A phenylalanine on a strand sits in the middle of this site on the bacterial flavoprotein dodecin, with a helix to one side and a tryptophan to the other. The binder is a helical miniprotein of 81 residues. All structures and effects on binding here are computed, not measured, and reflect how a predictive model judges each interface.

Target sequence: MSKSFEVIERVGISTESISEAIKSVLKEANEEKPVAWFEVVEQRGRLTSDGSVEFQVKIKIGRKL

Starting binder sequence: SNKSLDELQDEFLELLKKVADPDLYEVFKDKKNLERFLRSNAEYLEDLKDIFREMFKNFGVSDKDFEKLFKIMKKYVKKLQ

A model of the two together, with the target as the first chain:
């Protein structure tokens, strides 16, 4: 029997840091299925209406099915 | 202790094969995949340590063996800089 992984793409968001944006999305993904690897493929920031910076990361996540 | 990047990958993979679920080893035995994983996470490696610990634990890696694997990852990333 072959083993398989799915590859999903998620966006993580944080007003604290890029690291926190990464952690938030990975924690959620890992609670659903075991994460084996991930790759940050894009990083962005935007200025929110209250003047803080919102960090956004797009992450490819490999999870075991 | 002036190991090349390739030698650090070999050290990581030899340990991973012994301590982790084979499914995780299969992901990283292709060194292109391992290199991509390490390079993409180099900047935030230390910040993400606890996440990596939980990920490896899900594939059967003890905390003690994780510390050994993480140490090799740190050496690799330091050599990239």
């Amino acid at each position: 029997m072959s083993k398989s992984f799915e590859v999903i793409e998620r966006v993580g968001i944080s007003t604290e840091s890029i690291s926190e944006a990464i952690k938030s999305v990975l924690k959620e993904a890992n609670e659903e299925k075991p994460v084996a690897w991930f790759e940050v493929v894009e990083q962005r920031g935007r200025l929110t209406s209250d003047g803080s910076v919102e960090f956004q990361v797009k992450i490819k996540i490999g999870r075991k099915l | 202790s002036n190991k090349s990047l390739d030698e650090l990958q070999d050290e990581f993979l030899e340990l991973l094969k012994k301590v982790a679920d084979p499914d995780l080893y299969e992901v990283f035995k292709d060194k292109k995949n391992l290199e991509r994983f390490l390079r993409s996470n180099a900047e935030y490696l230390e910040d993400l340590k606890d996440i990596f610990r939980e990920m490896f634990k899900n594939f059967g890696v003890s905390d003690k063996d994780f510390e050994k694997l993480f140490k090799i990852m740190k050496k690799y990333v330091k050599k990239l800089q």

The binder's third helix lies across the target's helix and the strand carrying F38, while its second helix meets target F5, A36, W37 and K64. Each design is made from the best so far, called the reference, and compared with it.

The first design changes D to H at position 47 and N to T at position 58, both in the third helix. Binder D47 hydrogen bonds to target S19 and K23, the latter through backbone, and N58 to target N30. The result is a large predicted loss, with no reliable placement of the binder. Disturbing two polar contacts may be responsible, but their shares cannot be separated.

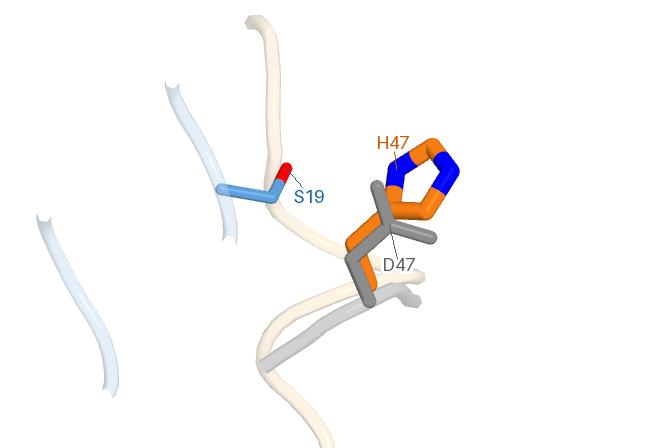
D to H at position 47 beside target S19, with the old side chain gray, the new one orange and the target blue. These views use one predicted model apiece and draw its polar contacts as dashes; only those that persist from model to model count as bonds in the text.

Next come D to Q at position 23 and M to Y at position 55. In the second helix, D23 forms a salt bridge with target K64; in the third, M55 rests against target V35, A36 and F38. The calculation strongly disfavors the pair and finds no convincing pose. The lost charge or a crowded ring could each be the cause.

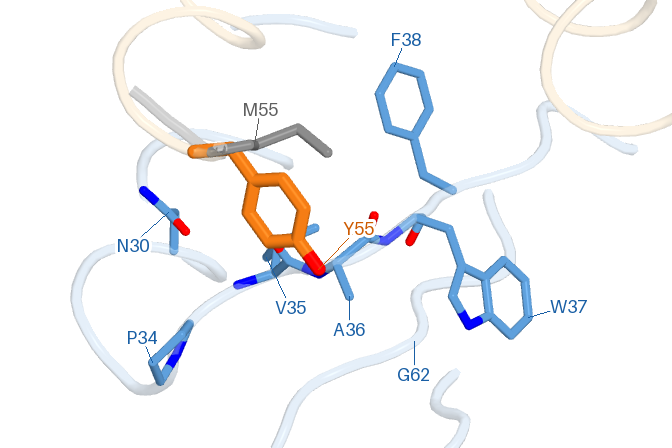
M to Y at position 55, overlaid on the reference pose near target V35, A36 and F38.

A single mutation, D to I at position 47, replaces the aspartate that bonds to target S19. It brings a predicted loss. Isoleucine only grazes S19, and a few new contacts elsewhere do not compensate. A branched hydrocarbon probably suits this polar spot near target K23 less well than an acid does.

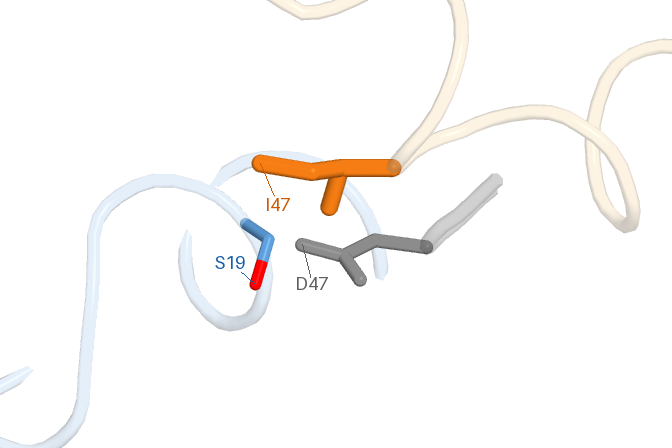
D to I at position 47, with target S19.

F to S at position 52 removes a third-helix ring that leans on target F38. The calculation favors it, and this design becomes the reference. Serine makes no lasting target contact, but binder S40 gains a hydrogen bond to the backbone of target V40, while D47 and I51 lose contacts with target K23. Shedding the ring may let the helix settle differently against the strand.

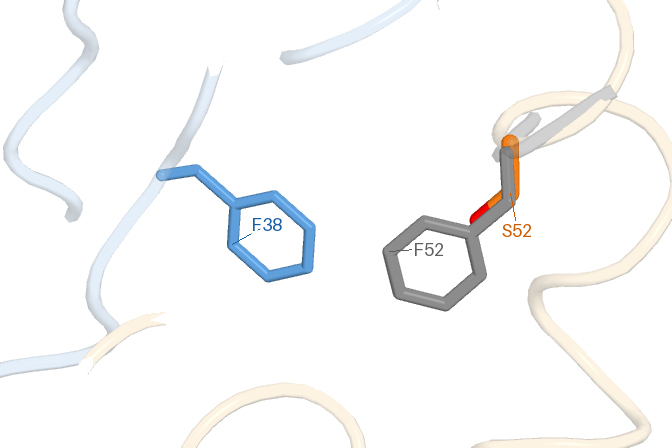
F to S at position 52, with target F38.

With S52 in place, the next design combines D to S at position 23 and D to Y at position 47. The aspartates pair with target K64 and S19, respectively. Binding is predicted to weaken. S23 hydrogen bonds to K64, and Y47 lies against target S19, E20 and K23, bonding to E20. These contacts may not repay the removal of two acids, even with binder D21 now bridging to K64.

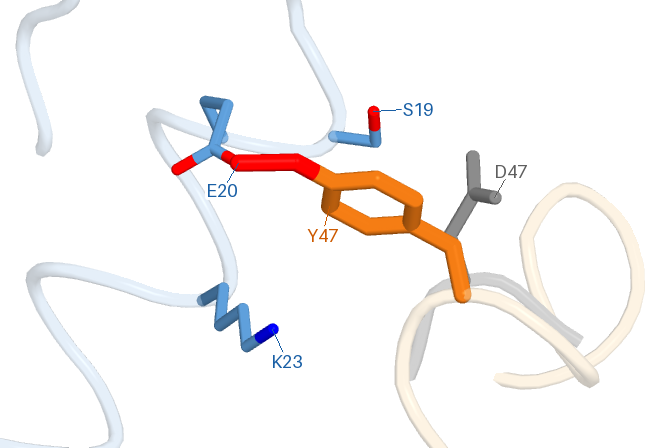
D to Y at position 47, with target S19, E20 and K23.

E to D at position 43 shortens a third-helix side chain that just brushes target Q43. The prediction is essentially unchanged, so the reference stays. Aspartate has no steady partner, and there was probably little to lose.

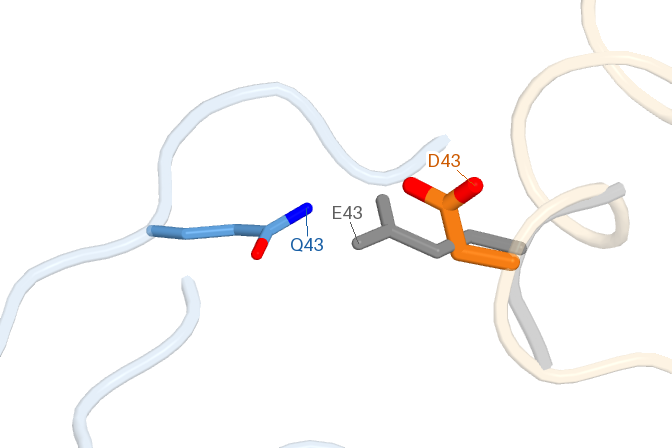
E to D at position 43, with target Q43.

N to M at position 41 alters another third-helix neighbor of target F38. A predicted gain follows, and M41 joins the reference. Methionine touches the same ring, while binder M55 loses its contact there. A flexible, nonpolar side chain is likely a better cover for phenylalanine than an amide, which is costly to bury without hydrogen bonds.

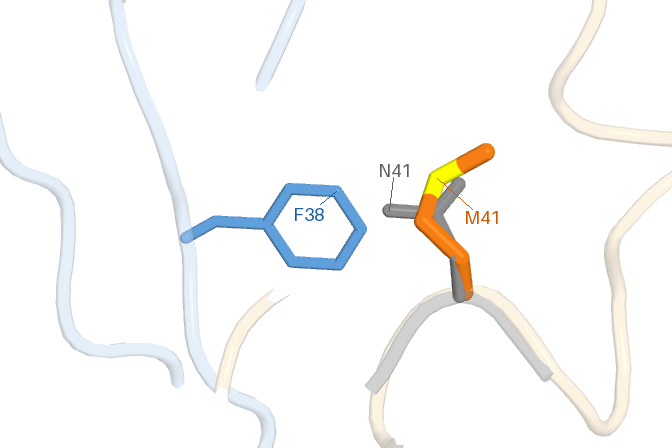
N to M at position 41, with target F38.

Midway along the third helix, L to Q at position 48 replaces a leucine nestled among target I22, K23 and F38. The predicted loss is large. Glutamine hydrogen bonds to target S19 and still meets I22 and K23, but leaves F38. The new bonds appear to be a poor trade for a hydrophobic link between the target's helix and strand.

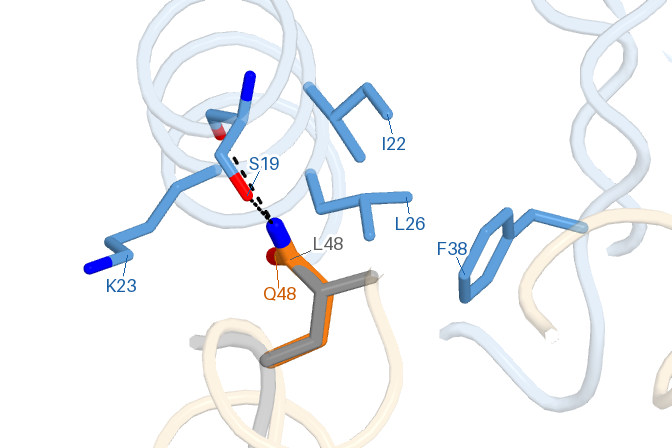
L to Q at position 48, with target S19, I22, K23 and F38.

Two aromatics enter together: L to W at position 24 and N to F at position 58. Binder L24 touches target A36, and N58 bonds to target N30. This design is heavily disfavored by the calculation. W24 adds a bond to the A36 backbone, F58 trades N30 for target P34, and binder F59 loses target F5 and K64. The added bulk may unseat this end of the interface, though neither mutation is tested alone.

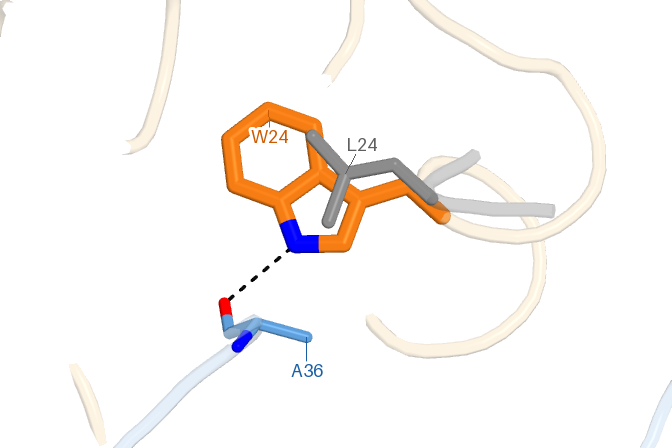
L to W at position 24, with target A36.

M to I at position 55 changes a residue that now contacts only target V35. The outcome is a predicted loss. Isoleucine reaches target A36 and F38 as well, but binder S40, Y44 and I51 lose target F38, S19 and K27, respectively. Its stiffer, branched shape may buy local packing at the expense of fit along the helix.

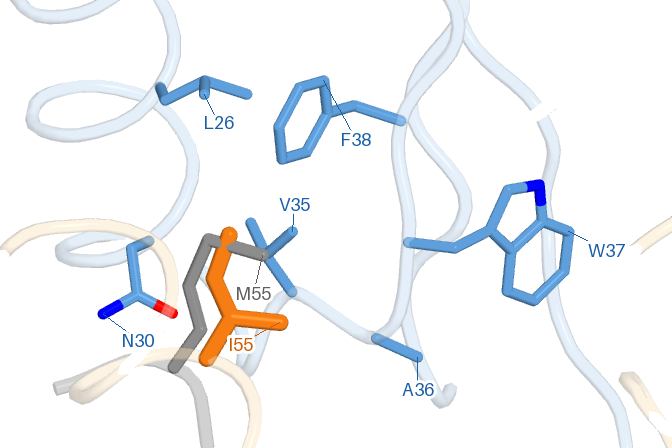
M to I at position 55, with target V35, A36 and F38.

L to Y at position 48 puts a ring where leucine meets target I22, K23 and F38. The calculation rates the two about equally, and leucine stays. Tyrosine keeps those partners and adds target S19, although binder Y44 loses target I22. The position seems to accept extra size if the hydrophobic link survives.

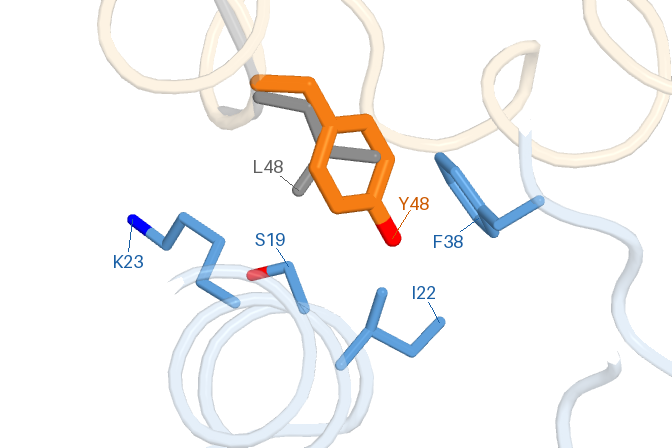
L to Y at position 48, with target S19, I22, K23 and F38.

Another design pairs D to E at position 23 with R to P at position 36. Binder D23 touches target K3 and F5 and bridges to K64; R36, in the third helix, lies against target E39. The pair gives a predicted gain, and both mutations enter the reference. E23 keeps the salt bridge and lies along K64, while P36 still meets E39. Binder E43 gains a bond to target Q43, and M55 regains target F38. A longer acid or a proline-adjusted helix could explain this, so neither gets sole credit.

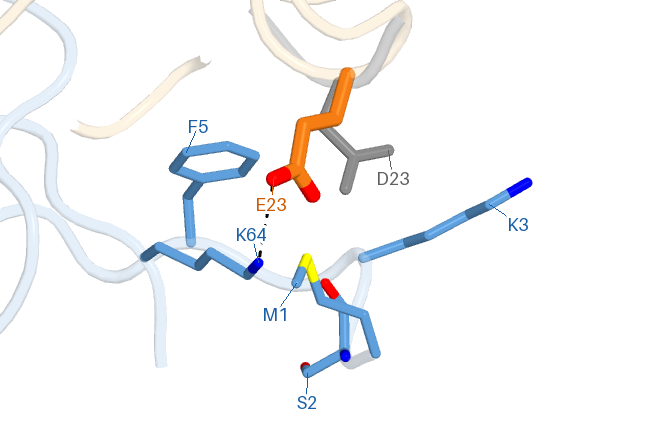
D to E at position 23, with target K3, F5 and K64.

D to E at position 47 lengthens the acid that hydrogen bonds to target S19. Predicted binding holds level, and D47 is retained. Glutamate touches S19 without that bond. Set beside the isoleucine result, this suggests that charge or polarity matters more than the particular hydrogen bond.

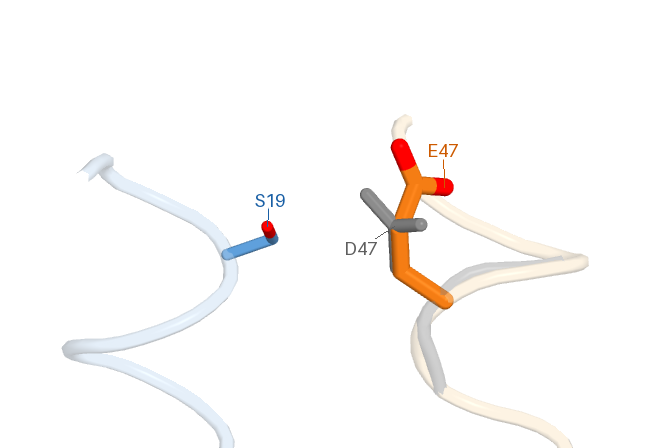
D to E at position 47, with target S19.

E to V at position 23 comes with L to I at position 48. The glutamate pairs with target K64, and the leucine contacts target I22, K23 and F38. The calculation disfavors the combination. V23 touches target F5 and K64 but cannot form a salt bridge, and I48 no longer reaches I22. Either change could account for the decline.

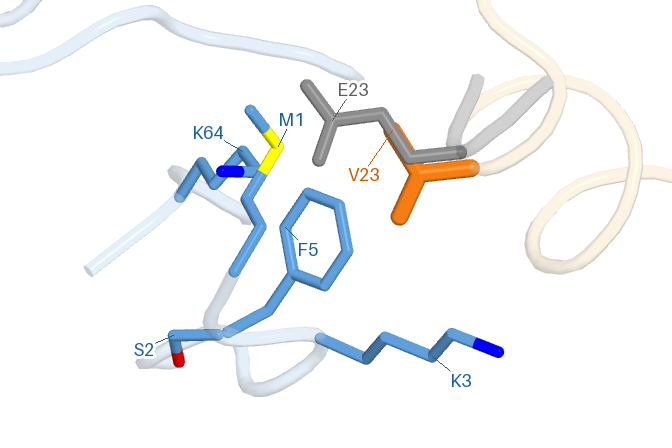
E to V at position 23, with target F5 and K64.

Y to F at position 44 takes the hydroxyl from a third-helix ring that meets target I18, S19 and I22 and bonds to Q43. There is no clear predicted change, so the reference keeps tyrosine. Phenylalanine holds only I18 and I22, which suggests that covering these isoleucines is the ring's main job.

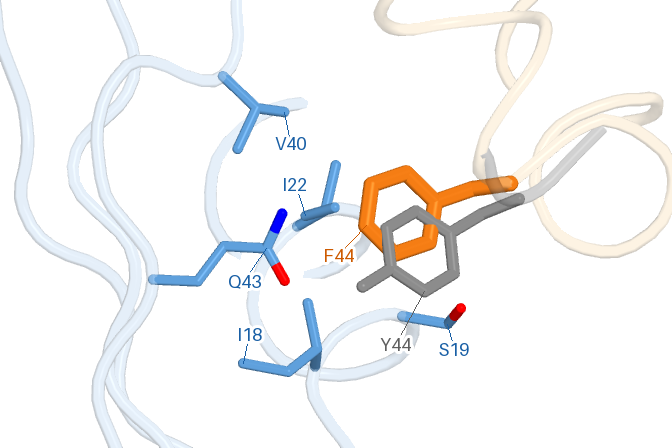
Y to F at position 44, with target I18, I22 and Q43.

F to I at position 37 is combined with D to S at position 47. Binder F37 sits against target W37 and F38, and D47 bonds to target S19. A large predicted loss results. I37 keeps only W37, while S47 still bonds to S19 and adds a backbone bond with target K23. Reduced cover of F38 and the missing charge are both plausible causes.

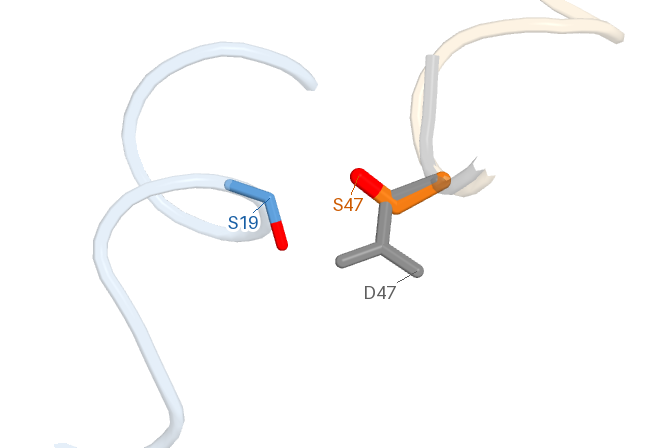
D to S at position 47, with target S19.

S to R at position 40 replaces a small residue that lies against target F38, E39 and V40 and bonds to the V40 backbone. The calculation disfavors it sharply. Arginine gives up that bond and reaches target Q43, which loses its bonds to binder E43 and Y44. The helix probably runs too close to the strand here for so long a side chain.

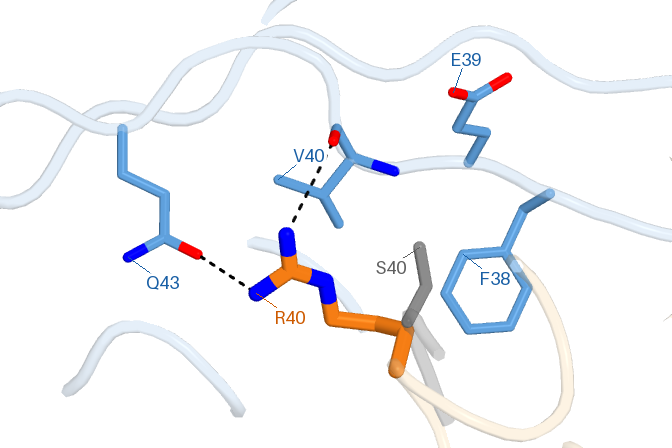
S to R at position 40, with target F38, E39, V40 and Q43.

The best design overall carries D to E at position 23, R to P at position 36, N to M at position 41 and F to S at position 52. It shows a large predicted gain over the start, and its interface is modelled with confidence.

Final binder sequence: SNKSLDELQDEFLELLKKVADPELYEVFKDKKNLEPFLRSMAEYLEDLKDISREMFKNFGVSDKDFEKLFKIMKKYVKKLQ

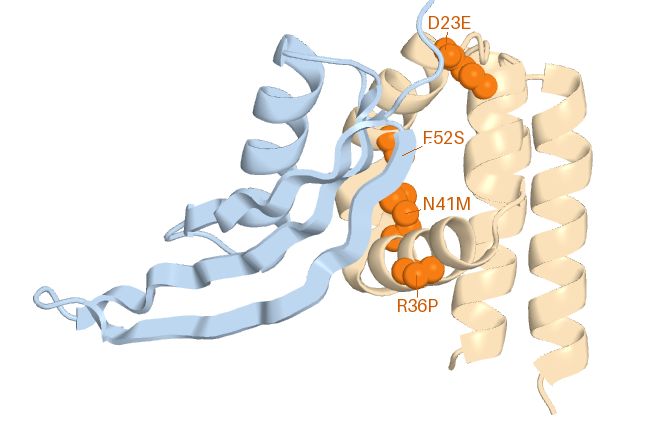
The final complex, with the target pale blue, the binder pale orange and side chains that differ from the start as orange spheres.

The predictions favor a binder that surrounds target F38 with nonpolar side chains, here F37, M41, L48 and M55. Methionine is preferred to asparagine at position 41 and to isoleucine at 55. Position 48 takes leucine or tyrosine, either of which spans target I22 and F38, and position 44 takes tyrosine or phenylalanine over target I18 and I22. More bulk is not always favored: serine beats phenylalanine at position 52, and beats arginine at 40, where it bonds to the target's strand backbone.

Around this core, the calculation favors an acid at position 47 beside target S19. It also appears to prefer an acid at 23 for target K64 and asparagine at 58 for target N30, although that evidence, like the evidence for positions 36 and 37, comes only from paired mutations. The clearest things to avoid are an amide at 48, a long charged residue at 40, and isoleucine at 47 or 55. Extra local contacts bring no assurance of a predicted gain when they displace the packing around them.